# Nanobody substitutions against an EthD domain protein

The target is an EthD domain-containing protein from Hypocreales.

Target sequence: MMKAYYFLWRRTGMDRNEFIDYYEKPHVDLIILNVPKHDDFRRNYPAWDRSNTADPGLPPFDALTAITYESPAKFSEALATFYSQPFNQIVVEDELRFLDRSRMKFVMVDEIIDQVPENEWRPAPVVVEGAKLIRLIRRPAALDAAEFRKAYESLQAPVIRSAVSSFVDYRRNYVRGSDSHNFTTLELQNDLDRHSVVACDLIEELCFASSADADAALRALDSVGVRTPLLTGMLGRSAIICDQRLRAI

Starting nanobody, numbered sequentially: EVQLLESGGGEVQPGGSLRLSCAASGSTGRVILMSWYRQAPGKQREWVSTIMGRPFTLYAESVKGRFTISRDNAKNTLYLQMSSLRAEDTAVYYCARVIRDPGNPGNSYQYWGQGTLVTVKP

The predicted pose of the binder on its target:
């Protein structure tokens, strides 16, 4: 399985409801009709007024879209479709109707489903409005990406699991290429690289049976805030309550 | 106008190695991604590998661990190092690039090379 995230900001002059309505109907229809079928296509809409954010390096976004493909071949087919003409022009013009494309960010991730073997994949459950929590985490400067993943999986994930035992689904999405801090060549040579610079190393998703459980989890995580000695200096202040939509309209 | 020229194809024994090159000329836009495709006789063109920048390299399952995609931006050249070649790798290999249109930066175009033949003798 291959997974990617898009960080999206709405265009100037659009309110949140107008943005969601356009994304969910005209834009999703355009994508589903024209792009090779995804195995999972989730739009997460932050409720920033119910969320904690303290990372000035990543301004509040309007959507965090998660897309899962069964294979690298399917991902490459989707990229080829997005960049083919005339569809590339059609999708760009449609995006300009509701997005600030200059702010769009893209990352690829390695997904771990909590206590599920790596050779077994399943879609996240559908949850009610406000019943999803997303955390954006930056690794300590002292650890590289592989060291951070190892330490987080063995030492921090159990702490989260214990503190927030009400989740019905818990996923840790490690950002690929996050230890590559020399972006000069990437930024000059590739549009995806220019848009893929994101100040986070881990995107955690927790799904709950209710919005109340998500709110309680947000408070528990803020209260616990405990890091293991190896994760000293970890930064991850954005804990975001989200409204989720599946690819169905 | 962008032109892509593949080279390095030829005949090789099973288990052998080849390095394909794809030189680009006439490019004035930003490269979004570069890919290798192949087409065996009587079959549809299939994706082999893509590079989008460091560290984003992708491989078809059939070539993973045997093929390595790389680029030299100074020479404007894409490479495919092929090792442990098998009879089923026999195909015409095509390079492709997606380049952002400098006149309309919202748009991109995909360009193809002419292909280079790789034959792995049984």
């Amino acid at each position: 399985m291959m997974k990617a995230y898009y960080f999206l900001w709405r265009r100037t002059g659009m309110d949140r409801n107008e943005f969601i309505d356009y994304y969910e109907k005209p834009h999703v229809d355009l994508i589903i009709l024209n792009v090779p079928k995804h195995d999972d296509f989730r739009r997460n809409y932050p409720a920033w007024d119910r969320s904690n954010t303290a990372d000035p390096g990543l301004p509040p976004f309007d959507a965090l879209t998660a897309i899962t493909y069964e294979s690298p071949a399917k991902f490459s087919e989707a990229l080829a479709t997005f960049y083919s003409q005339p569809f590339n022009q059609i999708v760009v013009e449609d995006e300009l109707r509701f997005l600030d494309r200059s702010r769009m960010k893209f990352v690829m991730v390695d997904e771990i489903i909590d206590q599920v073997p790596e050779n077994e994949w399943r879609p996240a459950p559908v949850v009610v409005e406000g019943a999803k929590l997303i955390r954006l985490i930056r690794r300590p400067a002292a650890l590289d990406a592989a060291e951070f993943r190892k330490a987080y999986e063995s030492l921090q994930a159990p702490v989260i699991r214990s503190a927030v035992s009400s989740f019905v689904d818990y996923r840790r999405n490690y950002v690929r290429g996050s230890d590559s801090h020399n972006f000069t060549t990437l930024e000059l040579q590739n549009d995806l690289d220019r848009h893929s610079v994101v100040a986070c190393d881990l995107i955690e998703e927790l799904c709950f049976a209710s919005s109340a459980d998500a709110d309680a989890a947000l408070r528990a995580l803020d209260s616990v805030g405990v890091r293991t000695p190896l994760l000293t200096g970890m930064l991850g202040r954005s804990a975001i309550i989200c409204d989720q939509r599946l690819r169905a309209i | 106008e962008v032109q892509l020229l593949e080279s390095g194809g030829g005949e090789v024994q099973p288990g052998g190695s080849l390095r394909l090159s794809c030189a680009a000329s006439g490019s004035t836009g930003r490269v979004i991604l570069m890919s290798w495709y192949r087409q065996a006789p009587g079959k549809q063109r299939e994706w082999v590998s893509t590079i989008m920048g460091r560290p984003f390299t992708l491989y078809a399952e059939s070539v993973k661990g045997r093929f390595t995609i790389s680029r030299d931006n100074a020479k404007n050249t894409l490479y495919l190092q092929m090792s442990s070649l098998r009879a089923e790798d026999t195909a015409v290999y095509y390079c492709a690039r997606v380049i952002r249109d400098p006149g309309n930066p919202g748009n991109s175009y995909q360009y193809w090379g002419q292909g280079t033949l790789v034959t792995v003798k049984p």

All structures and binding changes described here are computed predictions, not laboratory measurements.

## Step 1: I32→L + M52→L + G106→R

In the starting binder, I32 (CDR1) rests against target Y83, M52 (CDR2) meets target F75, and G106 (CDR3) grazes target N88, V92 and R101. Following these substitutions, the complex shows impaired predicted binding, so the start remains the template. The variant cannot be placed reliably, leaving no contacts to show which substitution is responsible.

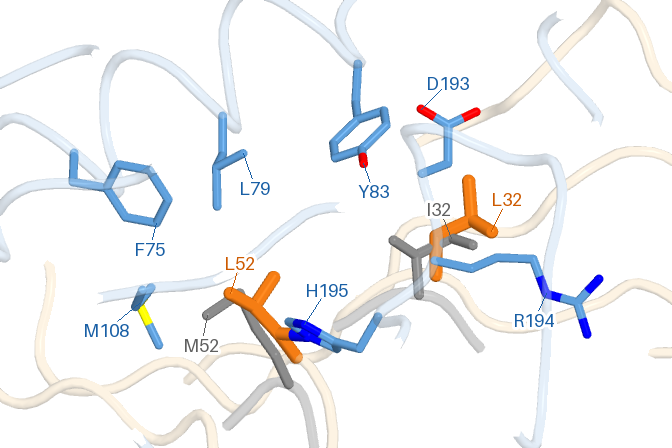
I32→L + M52→L near target F75, L79 and Y83, with old side chains gray, new ones orange and target residues blue. The close-ups each come from a single predicted structure, whose polar contacts are dashed; the text goes by what most predictions agree on, which may be fewer bonds.

## Step 2: V98→I

Binder V98, in CDR3, lies against Y83 on a target helix. With V98→I, the binder is predicted to grip the target far better, and this variant becomes the template.

Isoleucine keeps the Y83 contact, but the pose shifts. Binder S108 now hydrogen-bonds to the backbone of target Y83 instead of pressing against that residue, while binder L33 leaves Y83 and binder M52 leaves target F75. The extra carbon probably reseats the loop against the helix while preserving valine's β-branched shape.

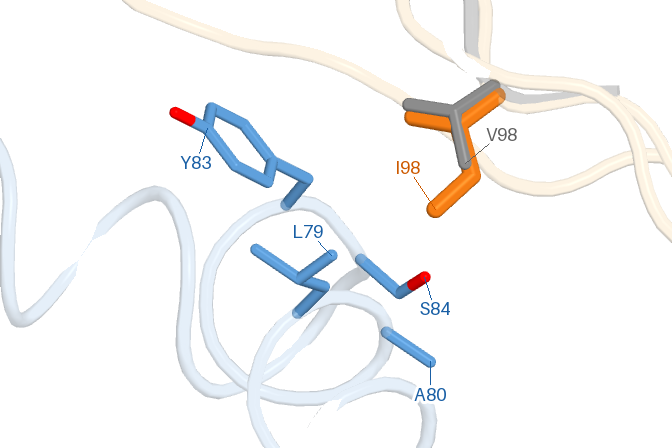
V98→I beside target L79, A80, Y83 and S84.

## Step 3: I98→L

Binder I98, touching target Y83, gives way to its isomer. The change seems to hurt predicted binding badly, and I98 stays. No dependable pose emerges. Since leucine matches isoleucine in size but branches one carbon further out, shape probably matters here beyond hydrophobicity.

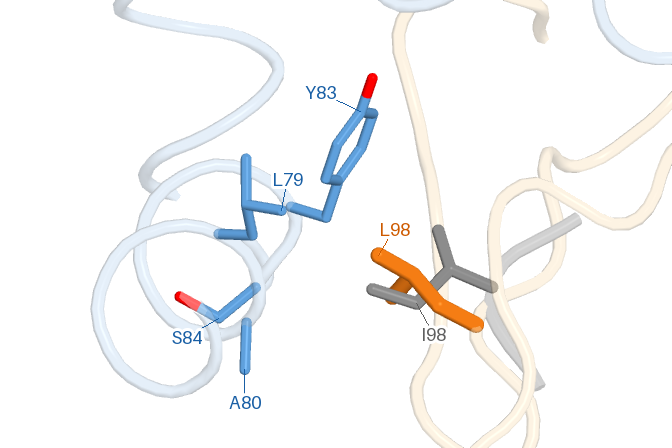
I98→L with target L79, A80, Y83 and S84.

## Step 4: R30→H

Binder R30, in CDR1, leans on target R194, bringing positive charges together. The way I see it, R30→H is a non-event for predicted binding, and the template keeps arginine. The pose shifts, and histidine only brushes target E187 and N190. Any relief from repulsion may be offset by the lost packing.

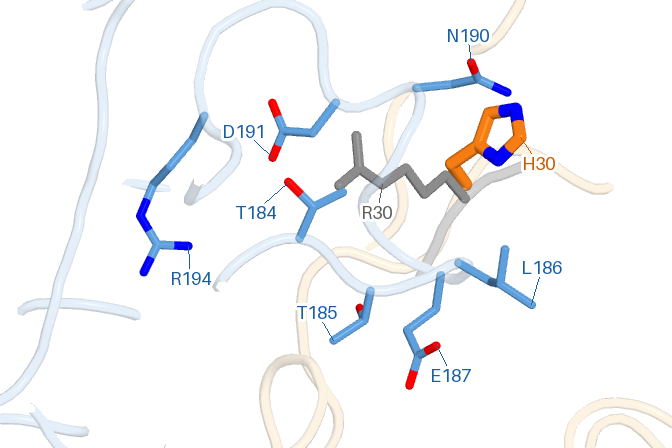
R30→H near target E187, N190, D191 and R194.

## Step 5: M52→L + L58→S + G106→M

Binder M52 now contacts target L79, binder L58 (CDR2) sits against target M2, P72 and F75, and binder G106 skims target N88, V92 and R101. These substitutions render the binder far less potent in modelled binding, and none is retained. The pose is uncertain. Putting a small polar serine on a hydrophobic patch is a plausible cause, though its effect is not isolated.

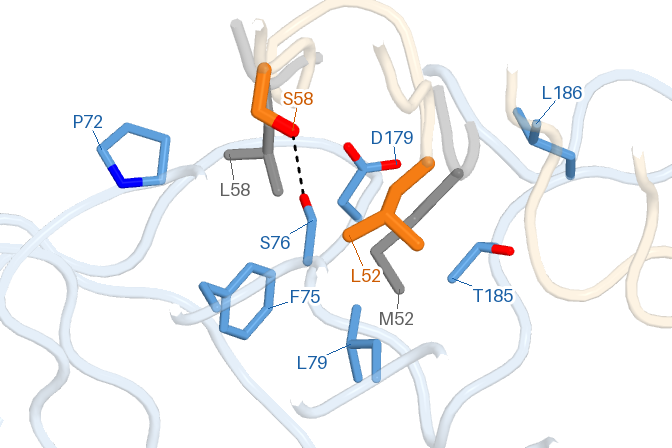
M52→L + L58→S near target P72, F75, S76 and L79.

## Step 6: G106→L

Lacking a side chain, binder G106 hardly reaches target N88, V92 and R101. Following G106→L, the complex shows improved predicted binding, and leucine joins the template. It settles against target V92, while binder I98 gains contact with target A80. Leucine likely covers hydrophobic helix surface that glycine leaves exposed.

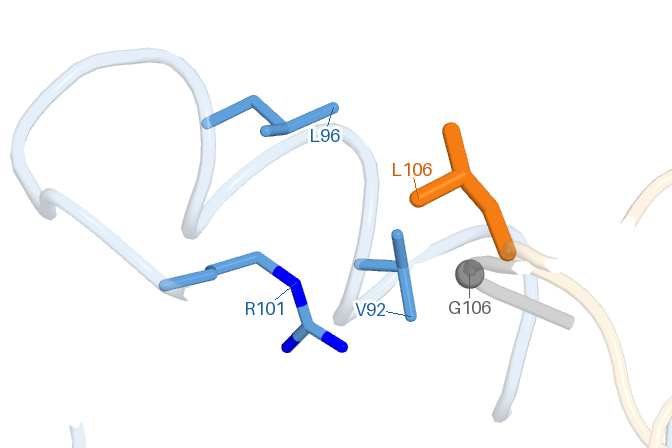
G106→L beside target V92, L96 and R101.

## Step 7: I32→L + R54→N + N107→P

Binder I32 contacts target Y83 and L192. Binder R54 (CDR2) lightly touches target S180, L186 and E187, as binder N107 (CDR3) does target Q85, N88 and Q89. With these substitutions, the binder is expected to grip far worse, so the template stands.

There is no trustworthy pose to interpret. Proline could distort CDR3, and I32→L also appears in the unfavorable step 1, but neither is tested alone.

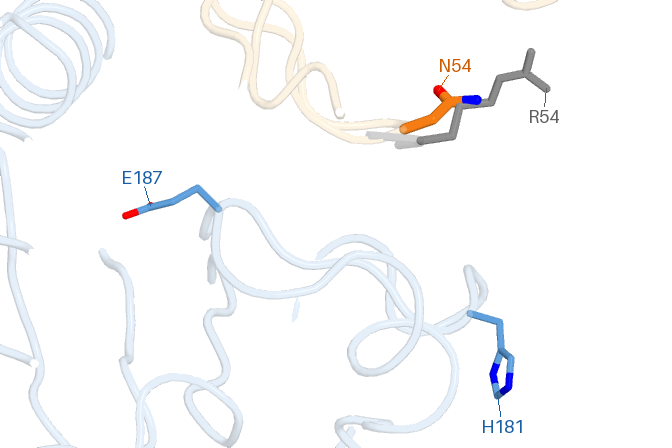
R54→N near target H181 and E187.

## Step 8: F56→Y + Y59→F + Q110→R

Binder F56, in CDR2, lies against target M108, R176 and G177. Binder Y59 just reaches target P72, and binder Q110 grazes target A80 and S84. The combined change seems to help predicted binding, and all three substitutions enter the template.

Y56 nestles against target F106, M108 and R176 and hydrogen-bonds to the backbones of the latter two. Binder F59 and R110 remain as peripheral as their predecessors. Tyrosine, which adds a hydroxyl while keeping the aromatic ring, is the likeliest contributor, but no variant separates the three.

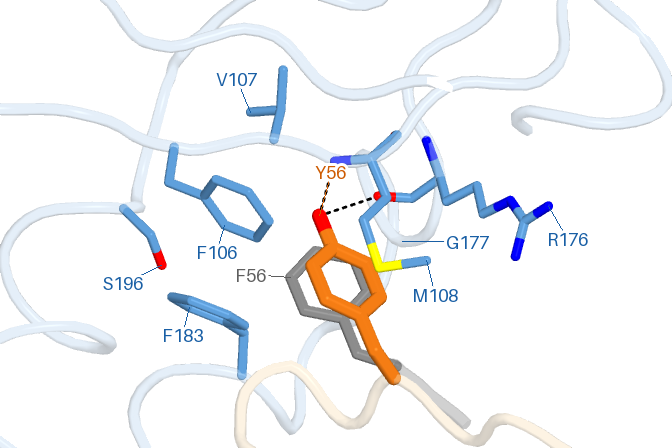
F56→Y among target F106, M108, R176 and G177.

## Step 9: R54→S

In this template, binder R54 rests on target F183 and hydrogen-bonds to the backbone of target S196. As I read it, R54→S leaves predicted binding about the same, and it is not carried forward. Serine makes no persistent target contact, suggesting that arginine's interactions contribute little overall.

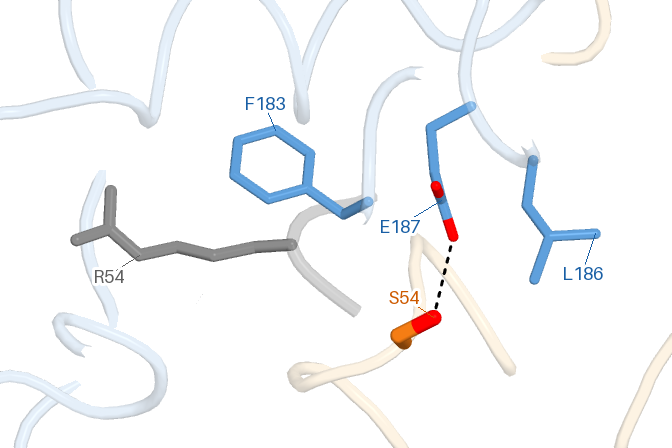
R54→S near target F183, L186 and E187, with the old binder laid onto the new pose.

## Step 10: I98→M

Binder I98 sits against target A80 and Y83. I98→M renders the binder far less potent in computed binding, so isoleucine stays. Methionine still reaches Y83 but loses A80. Its flexible, unbranched chain probably braces against the helix less well, consistent with the preference for β-branching that leucine suggests.

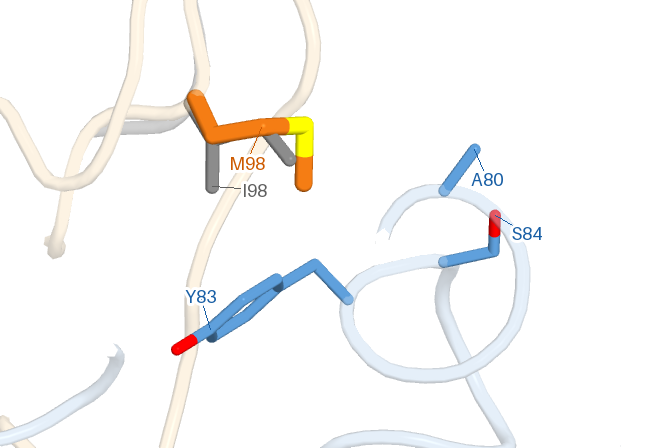
I98→M beside target A80, Y83 and S84.

## Step 11: R54→I

Binder R54, which contacts target F183 and the S196 backbone, is replaced by a hydrophobic residue. Following R54→I, the complex shows essentially unchanged predicted binding, and the template is kept. Like serine, isoleucine finds no lasting partner, so this position appears tolerant.

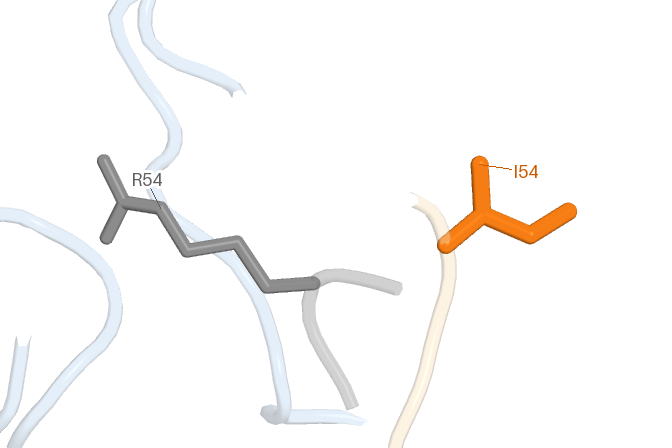
R54→I, with the old binder laid onto the new pose and no target residue near enough to draw.

## Step 12: F59→A + S108→H + R110→I

Binder F59 brushes target P72, and binder R110 skims target A80 and S84. Binder S108, in CDR3, hydrogen-bonds to the target's Y83 backbone and to N88, with further backbone hydrogen bonds to target Q85 and N88. With these substitutions, the binder's predicted grip is far worse, and all are dropped.

H108 presses against Y83 and N88 but loses the bond to Y83 and the backbone bond to N88. Binder T50 also loses its hydrogen bond to target S76. A59 stays marginal, while binder I110, L58 and L106 gain contacts with target S84, P72 and L96, respectively. The added packing apparently cannot replace the hydrogen bonds, though no single substitution can be blamed.

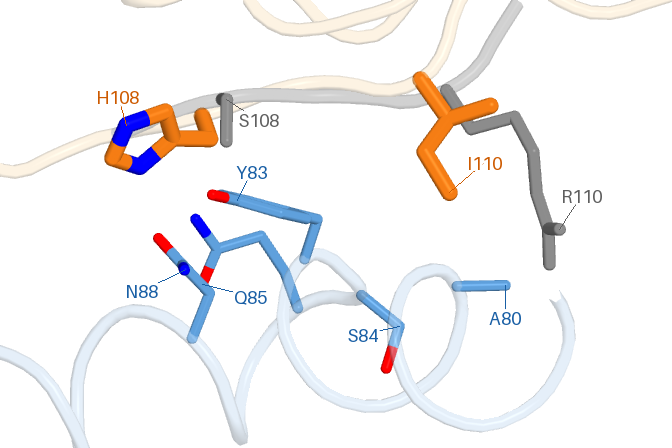
S108→H + R110→I near target Y83, S84, Q85 and N88.

## Step 13: S108→W

Here binder S108, hydrogen-bonded to target Y83, Q85 and N88, changes alone. To my eye, S108→W is a large loss for predicted binding, and serine stays. Tryptophan lies against Y83 and N88 but forfeits the same bonds that histidine loses at this position. New contacts from binder L33 to target Y83 and binder Y56 to target V107 do not compensate. The full network probably requires a small polar side chain.

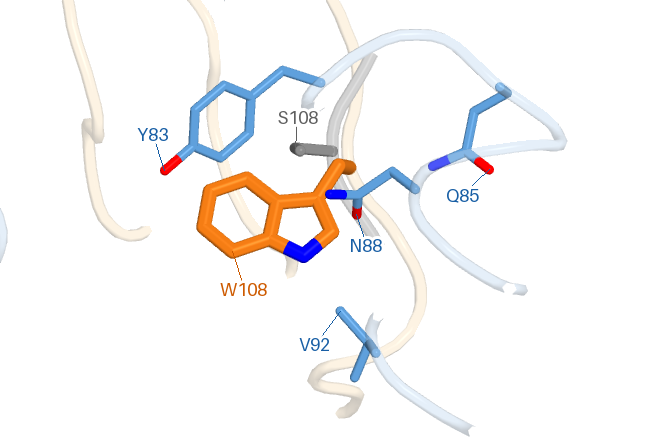
S108→W among target Y83, Q85, N88 and V92.

## Step 14: I32→E

Binder I32 leans on target Y83. I32→E renders the binder far less potent in predicted binding, and the template is unchanged. Glutamate gives up that packing and approaches the negatively charged target D191. Binder S108 loses its backbone bond to target Q85, although binder L33, Y56 and L58 gain contacts. Repulsion and lost hydrophobic contact probably both contribute.

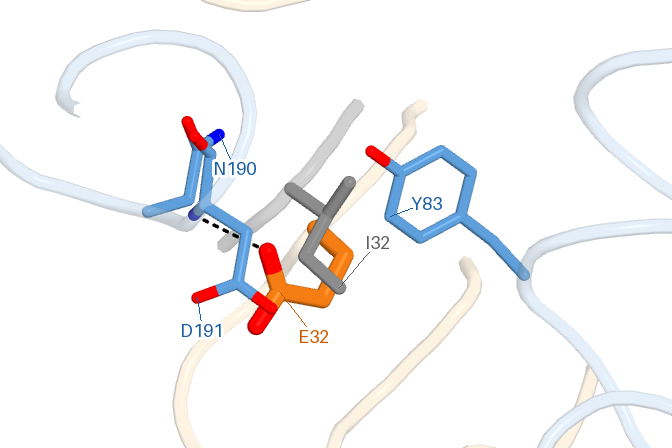
I32→E near target Y83, N190 and D191.

## The resulting design: F56→Y + Y59→F + V98→I + G106→L + Q110→R

The best design is the template from step 8. It has a confidently modelled interface and is predicted to bind far better than the start.

Final sequence: EVQLLESGGGEVQPGGSLRLSCAASGSTGRVILMSWYRQAPGKQREWVSTIMGRPYTLFAESVKGRFTISRDNAKNTLYLQMSSLRAEDTAVYYCARIIRDPGNPLNSYRYWGQGTLVTVKP

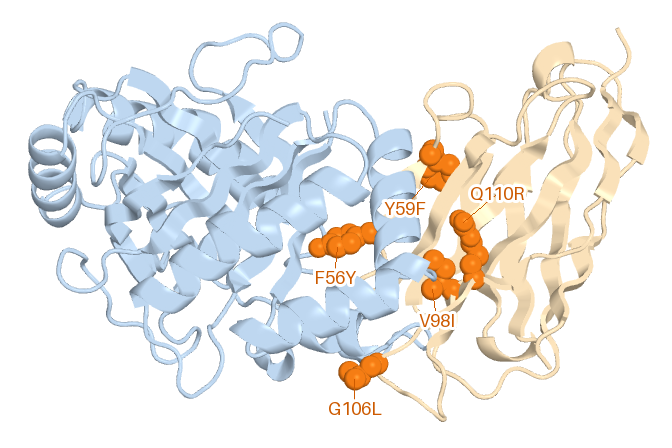
The whole final complex, with the target pale blue, the binder pale orange and side chains that differ from the start as orange spheres.

## What this target wants from a binder

The predictions favor a close fit around target Y83. That means isoleucine at binder position 98, a small hydrogen-bonding serine at 108 and hydrophobic isoleucine at 32. They also favor leucine at binder 106, covering target V92. Tyrosine at binder 56 appears to suit the backbone of target M108 and R176, although it is tested only in combination.

Binder W47 and T50 hydrogen-bond to target S76, binder L33 and M52 cover target L79, and binder L58 meets target F75 and M108. None is varied alone, so the case for keeping them is mainly structural. Binder positions 30 and 54 tolerate the single substitutions tried, even though R30 pairs with target D191 in the final model.

On the binder, the predictions disfavor leucine or methionine at 98, bulky rings at 108 and negative charge at 32, and they give no reward for extra packing that costs the hydrogen bonds around S108.